# Shaping a nanobody against a mycobacterial DUF732 protein

The starting design was a 120-residue nanobody seated against a largely helical surface of a DUF732 domain-containing protein from the Mycobacterium ulcerans group. All structures and effects on binding described here came from calculation rather than experiment.

Target sequence: MPTHDAFLVALGKAGITYPDAARAIAAAKWICQQVNNGTQTVDVVKQVQSSNSGLQEDGAAKFTAIAANAYCPAILSGHGANPPG

Starting nanobody: QVQLQESGGGLVQAGGSLRLSCAASGSTGIILLWGWYRQAPGKQRELVAAIFRGGSALYANSVKGRFTISRDNAANTVYLQMNSLKPEDTAVYYCNVLSLVEDGYPDFYWGQGTQVTVSS

The predicted pose of the binder on its target:
């Protein structure tokens, strides 16, 4: 399946709502850009939450994980920086 | 499907410690995010801590400095070390995972919960 469709289906399964698909995809790509620029994943989650007042912290964490799996799976392995520990 | 079993709950005096465990079994796939949630009577379920597959962790403000989330990849298990417990930590604690199981689509799975009771 195309990456965008799989991403949007995963958001639906998580109960995450979005104004439209293009904005959700843009937010996912923005997340990946922040991590590639050196922002820690937990700080990206906080930024997602603060920019989307309808998301609770758990929703922002779920969104970030789903977005990373779709667009920058290296973020899930720590590839954007030396692996921890 | 992913099956989650929490353990380690119980009764403890204020100031004490407990370590919760959540073991994942079944067709677990790739777990992207582990979460610990809690729900006290009459309150909404709230996120306590979460840890990404890559190791980044986040915490609710009410537990920062007291609770630590960690995972053991080989055992497919997540832990919550709870120190300096307070009566307000009394709740049922639930494990949650986001996993890639069916056809590569992520989905969420919940445990049945373990009771933590902190007496004064």
């Amino acid at each position: 399946m195309p990456t965008h469709d799989a991403f949007l289906v995963a958001l639906g399964k998580a109960g995450i709502t979005y104004p439209d698909a293009a904005r959700a995809i843009a937010a996912a790509k923005w997340i990946c850009q922040q991590v590639n620029n050196g922002t820690q994943t937990v700080d990206v989650v906080k930024q997602v939450q603060s920019s989307n007042s309808g998301l609770q912290e758990d929703g922002a964490a779920k969104f970030t994980a789903i977005a990373a799996n779709a667009y920058c799976p290296a973020i899930l392995s720590g590839h954007g920086a030396n692996p921890p520990g | 499907q992913v099956q989650l079993q929490e353990s380690g709950g119980g009764l403890v005096q204020a100031g004490g410690s407990l370590r919760l465990s959540c073991a994942a079994s079944g067709s677990t796939g790739i777990i992207l995010l582990w979460g610990w949630y809690r729900q006290a009577p009459g309150k909404q379920r709230e996120l306590v801590a979460a840890i990404f597959r890559g190791g980044s962790a986040l915490y609710a403000n009410s537990v920062k400095g007291r609770f630590t989330i960690s995972r053991d990849n080989a055992a497919n298990t997540v832990y919550l070390q709870m120190n300096s417990l307070k009566p307000e930590d009394t709740a049922v604690y639930y494990c949650n995972v986001l996993s890639l199981v069916e056809d590569g689509y992520p989905d969420f799975y919940w445990g049945q919960g373990t009771q933590v009771t902190v007496s004064s």

Residues are numbered sequentially along each chain, without an antibody numbering scheme. The binder's F52, in CDR2, lay against target T41, V45, A61, T64 and A65. Beside it, CDR1 residue L33 met target A61, K62 and A65, while binder L32 reached target N69 and L76. CDR3 extended toward the target's N-terminal helix, where binder D107 formed a salt bridge with target K13. The framework took part too, with binder Y37 and L47 resting on target D58.

## 1. G54N and F108D

Together, G54N in CDR2 and F108D in CDR3 were predicted to boost binding. The glycine had offered only a backbone hydrogen bond to target L76. Asparagine kept it, packed against that leucine, and added hydrogen bonds to target T41 and the backbone of I75. At position 108, phenylalanine had leaned on target K13, A14 and K62, whereas aspartate formed a salt bridge with K62. Binder N96 and L98 also engaged that lysine. Both substitutions supplied plausible polar partners, so neither could take sole credit, and both were carried forward.

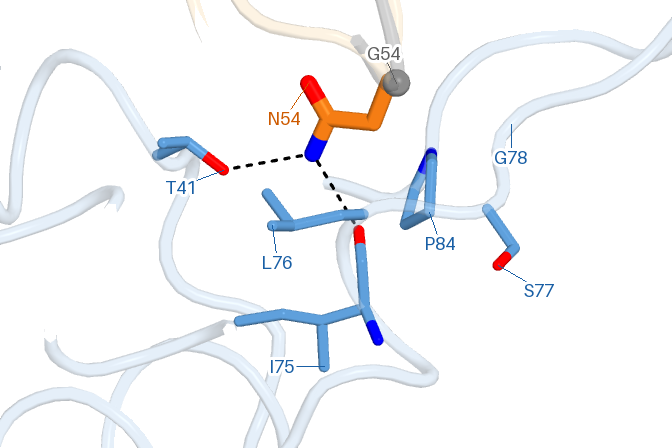
G54N near target T41, I75 and L76, with the old side chain in gray, the new one in orange and target residues in blue. In every panel, a dashed line is a polar contact in that particular model; some don't hold up in repeat predictions, and the text doesn't count them.

## 2. N54M and L100G

The variant combining N54M with L100G scored below the best design so far. Methionine touched target I75 but made none of the asparagine's hydrogen bonds, and glycine in CDR3 gave up the leucine's contact with target N69. Either loss could have mattered, and neither substitution was kept.

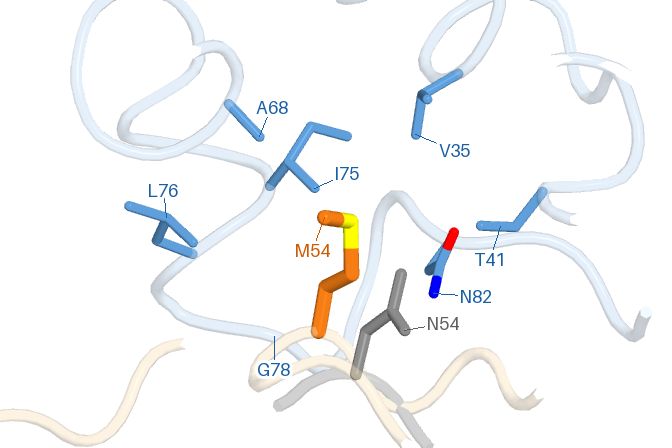
N54M with target T41, I75 and L76.

## 3. L100V

On its own, L100V outperformed the best design so far in silico and was retained. Leucine had packed against target N69, which the shorter valine only grazed, and binder S56 lost its packing on target T41. These contacts did not explain the gain, although a β-branched residue may have suited the shape of CDR3.

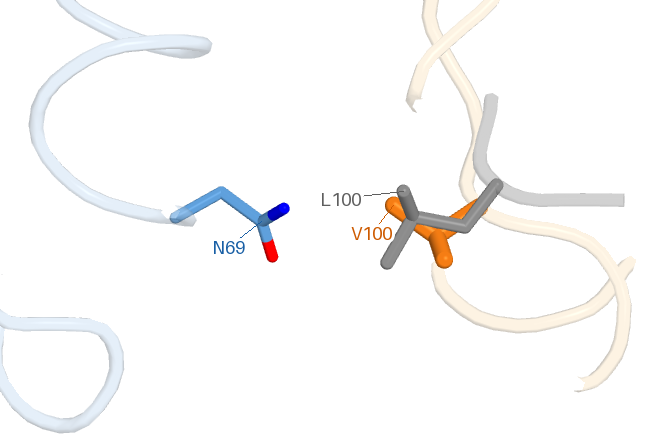
L100V beside target N69.

## 4. R53S

The CDR2 substitution R53S left predicted binding essentially unchanged and was not adopted. Serine lost the arginine's packing on target L76 but still hydrogen-bonded to its backbone, while binder S56 regained contact with target T41. The long, charged side chain appeared dispensable.

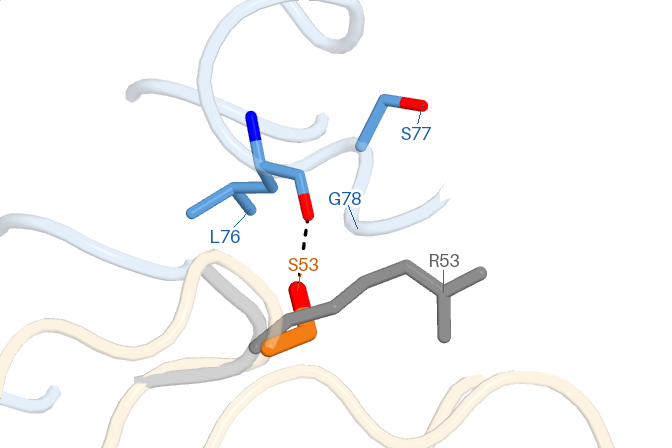
R53S near target L76, S77 and G78.

## 5. L32A and L58Y

With L32A and L58Y, the nanobody was predicted to bind far more weakly. Binder L32 had covered target A65, N69 and L76, and binder L58 had rested on target V42 and E57. The variant could not be placed reliably, so there were no new contacts to read. Alanine may have left a gap, or tyrosine may have crowded its neighbors. Both leucines stayed.

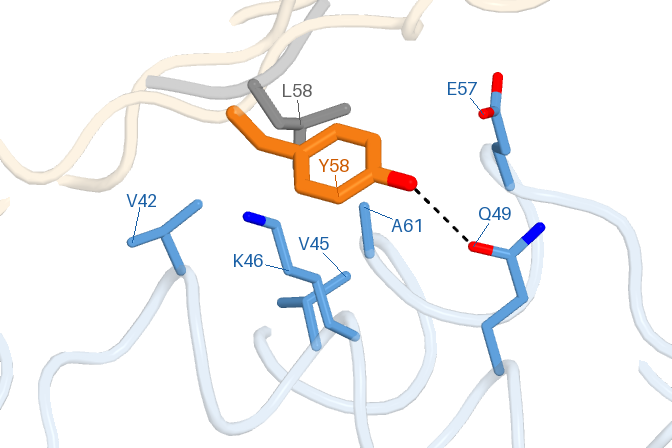
L58Y with target V42, V45, K46 and E57.

## 6. L33V and F52W

Pairing L33V with F52W scored far below the best design so far, and the pair was dropped. The binding orientation became uncertain. The original leucine and phenylalanine had shared target A61 and together covered the surface from T41 to A65. Shortening one and enlarging the other may have spoiled a close fit against these small target residues.

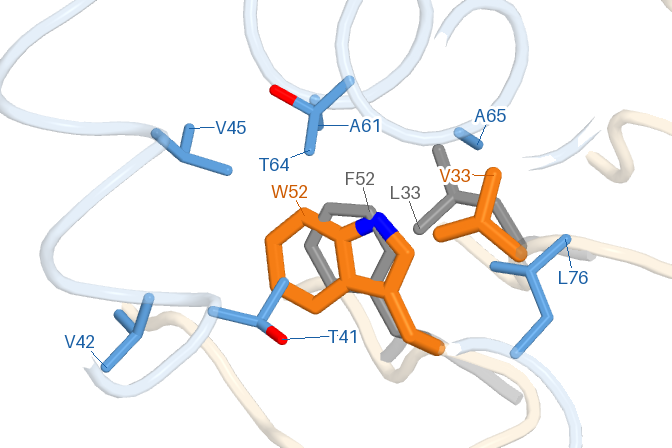
F52W and L33V with target T41, V45, A61, T64 and A65.

## 7. S56L

The single CDR2 substitution S56L was predicted to diminish binding sharply. Serine had only brushed target T41 and V42, and leucine packed against both. However, binder N54 lost its hydrogen bond to target T41, binder L32 came away from target L76, and binder L58 from target E57. The extra bulk seemed to gain local contact by displacing its neighbors, so serine remained.

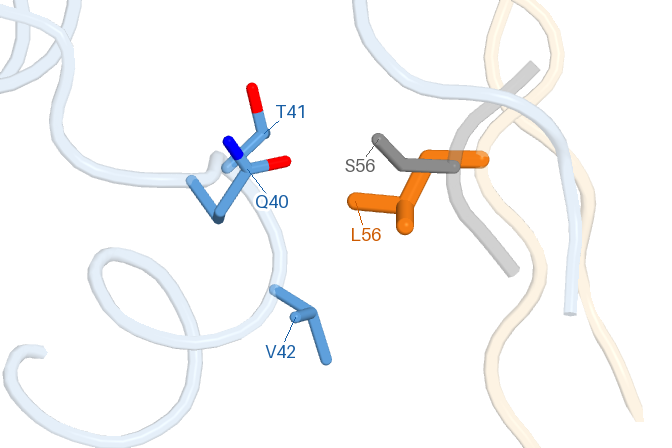
S56L beside target Q40, T41 and V42.

## 8. N54L and P106Y

The N54L and P106Y variant underperformed in silico and was set aside. Leucine packed on target I75 and L76 without the asparagine's hydrogen bonds. In CDR3, tyrosine kept the proline's contacts with target A10 and I66 and added hydrogen bonds to N69 and K13, but binder Y105 left target A6 and V9, and binder Y37 lost a hydrogen bond to target D58. As with methionine, a nonpolar residue at 54 accompanied a decline, suggesting that polarity mattered there, though neither was tested alone.

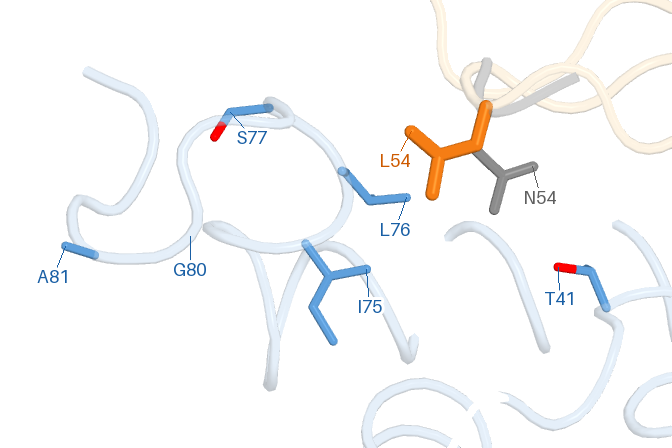
N54L with target T41, I75 and L76.

## 9. L32D and L98I

Introducing L32D and L98I was predicted to diminish binding greatly, and neither was kept. Aspartate scarcely reached target A65 and N69 and no longer met L76. In CDR3, isoleucine held on to target K62 but lost I66. Both positions thus surrendered hydrophobic contact, and a carboxylate, costly to strip of water, was probably a poor match for the surface that binder L32 had covered.

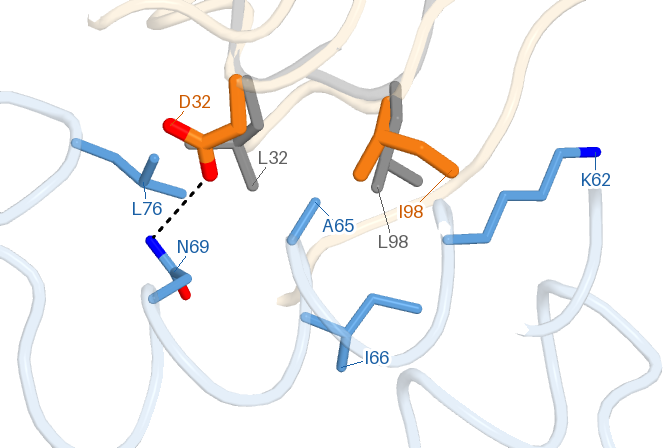
L32D and L98I with target K62, A65, I66, N69 and L76.

## 10. R53Y, S56I and N96S

The triple substitution R53Y, S56I and N96S scored far below the best design so far and was discarded. Tyrosine spread over target A68, I75, L76 and H79 but lacked the arginine's hydrogen bond. Isoleucine packed on target T41, and serine at 96 lost the hydrogen bond to target K62. Binder N54 also lost its bond to target I75. Bulk at 56 was a reasonable suspect after S56L, though any of the three could have contributed.

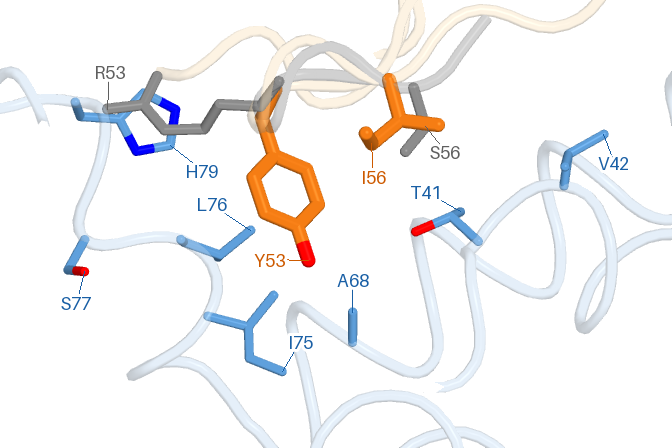
R53Y and S56I with target T41, V42, I75, L76 and H79.

## 11. L32W, F52L and N96Y

A variant carrying L32W, F52L and N96Y was predicted to bind much more weakly and went no further. No dependable binding mode emerged. It had altered the residue covering target A65, N69 and L76, the ring spanning target T41 to A65, and a hydrogen-bond partner of target K62, so the cause could not be narrowed down.

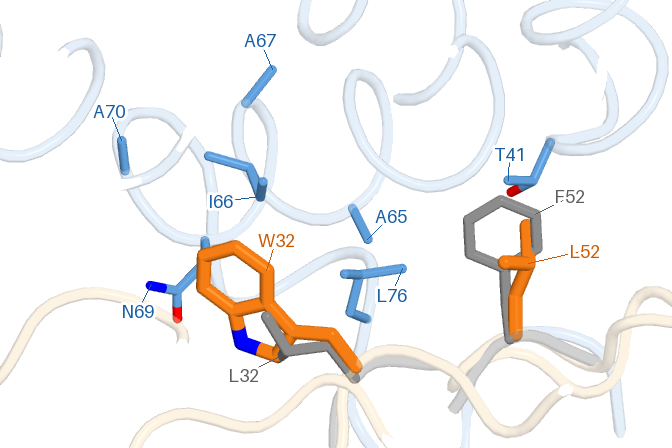
F52L and L32W, with the variant laid onto the earlier design's pose, near target T41, A65, N69 and L76.

## 12. G29F, I30R and R53S

With G29F, I30R and R53S, the nanobody was predicted to bind more tightly, and all three were carried forward. Neither CDR1 position had made a lasting contact before. Phenylalanine still made none, but arginine reached target N69 with a hydrogen bond. Serine at 53 again bonded to the backbone of target L76. Since R53S alone had been neutral, the gain probably came from CDR1. The new hydrogen bond was the visible candidate, although an effect of G29F on loop shape remained possible.

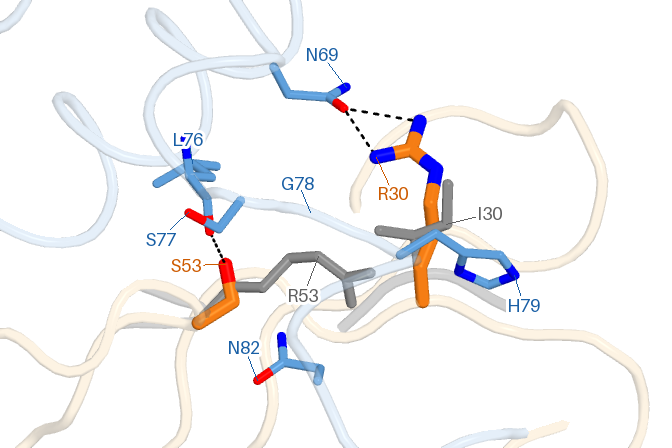
R53S and I30R with target N69, L76 and S77.

## 13. S53I and S56A

Combining S53I and S56A scored about level with the best design so far, which was left as it was. The serines had hydrogen-bonded to the backbones of target L76 and V42, respectively. Isoleucine instead packed on L76 and alanine on target T41, while binder L58 picked up target V45. Modest packing apparently made up for the lost bonds, suggesting that small size mattered more at 56 than the hydroxyl.

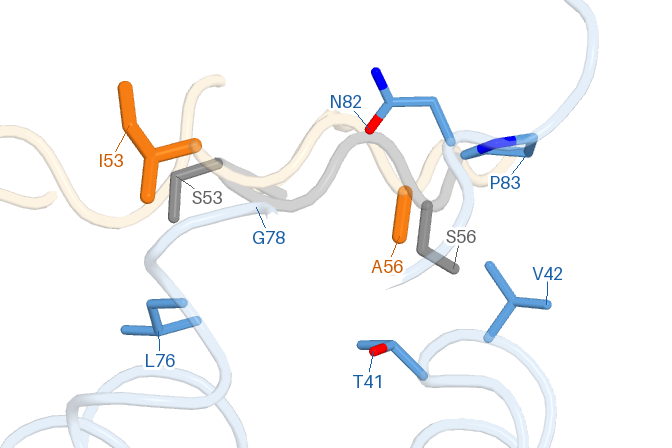
S56A and S53I with target T41, V42 and L76.

## 14. I31F and L33G

The CDR1 pair I31F and L33G underperformed badly in silico and was not retained. Binder I31 had no stable target contact, whereas binder L33 had lain on target A61 and K62. With no trustworthy placement for the variant, removal of that leucine was the likelier explanation, but the phenylalanine could also have disturbed the loop.

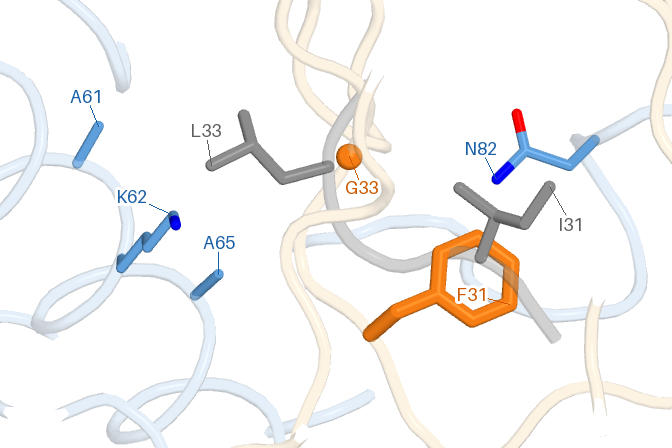
L33G and I31F, with the variant laid onto the earlier design's pose, near target A61, K62 and A65.

## 15. F52N and A57Q

In CDR2, F52N with A57Q was predicted to diminish binding severely, and both were rejected. Asparagine retained only a glancing contact with target T41, abandoning V45, A61, T64 and A65, and binder L32 also slipped off target A65. Glutamine at 57 merely skimmed target V42, as alanine had. The contacts pointed mainly to the missing aromatic ring.

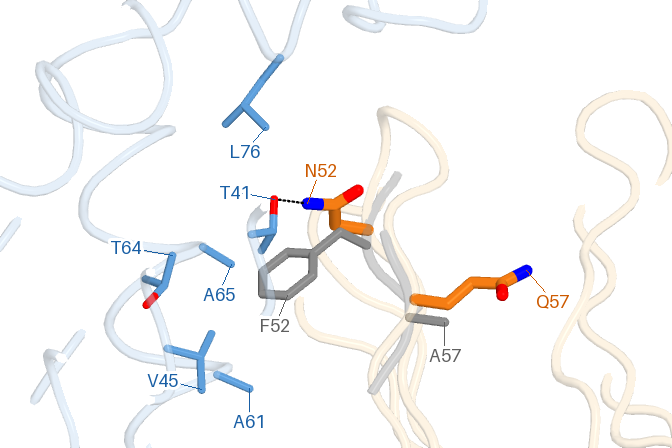
F52N and A57Q with target T41, V45, A61, T64 and A65.

## 16. Y105E and P106V

The CDR3 pair Y105E and P106V scored above the best design so far and was kept. Tyrosine had packed on target A6, V9 and K13, and glutamate traded those contacts for a salt bridge with K13. Valine preserved the proline's contact with target A10. Charge pairing was a plausible source of the gain, though replacing proline might also have relaxed the loop.

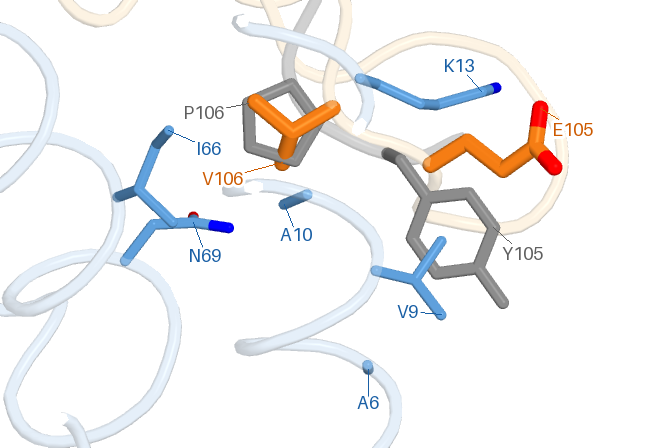
P106V and Y105E with target A6, V9, A10 and K13.

## 17. S53Y and S56Y

With S53Y and S56Y, the variant was predicted to bind far more weakly, and the serines were retained. Their hydrogen bonds to the target backbone gave way to new contacts, with target S77 and N82 from position 53 and target Q40 and T41 from 56. As with S56L, binder L32 lost target L76 and binder N54 lost its bond to target T41, again suggesting crowding.

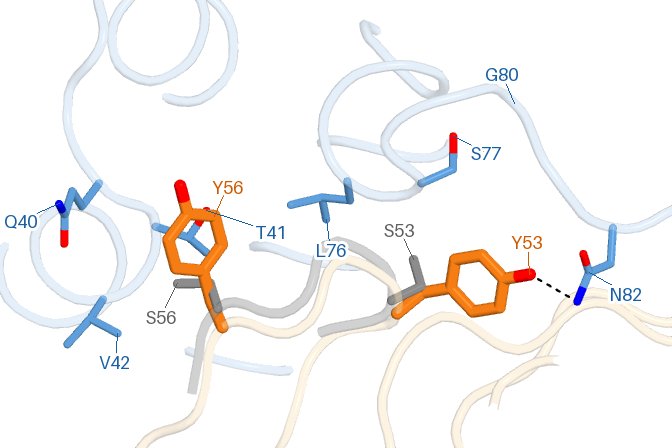
S53Y and S56Y with target Q40, T41, V42, S77 and N82.

## The overall best design

Variant 16 was the best overall. It carried G29F, I30R, R53S, G54N, L100V, Y105E, P106V and F108D, and scored far above the starting design, with a confidently predicted interface.

Final nanobody: QVQLQESGGGLVQAGGSLRLSCAASGSTFRILLWGWYRQAPGKQRELVAAIFSNGSALYANSVKGRFTISRDNAANTVYLQMNSLKPEDTAVYYCNVLSVVEDGEVDDYWGQGTQVTVSS

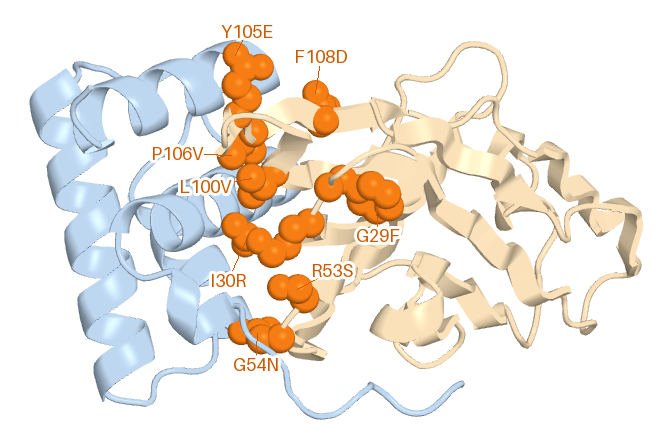
The whole final complex, with the target in pale blue, the binder in pale orange and side chains that differ from the start as orange spheres.

## What this target wants from a binder

The predictions favored a hydrophobic center made of binder F52, L32 and L33, covering the target surface around A61 and A65, flanked by binder L58 and L98. Every variant that altered these positions fared much worse, although each carried more than one substitution.

Around that center, they favored well-placed polar groups: asparagine at binder 54 for target T41 and the I75–L76 backbone, arginine at 30 for target N69, and asparagine at 96 for target K62. Acidic CDR3 residues suited the target's lysines, with binder E105 and D107 facing K13 and binder D108 facing K62. Valine was preferred to leucine at binder 100, and position 53 accepted arginine, serine or isoleucine.

The predictions argued against anything bulky at binder 56, nonpolar replacements at 54, and resizing or adding polarity to the hydrophobic center. Extra contacts from a large side chain tended not to pay when neighboring residues lost theirs.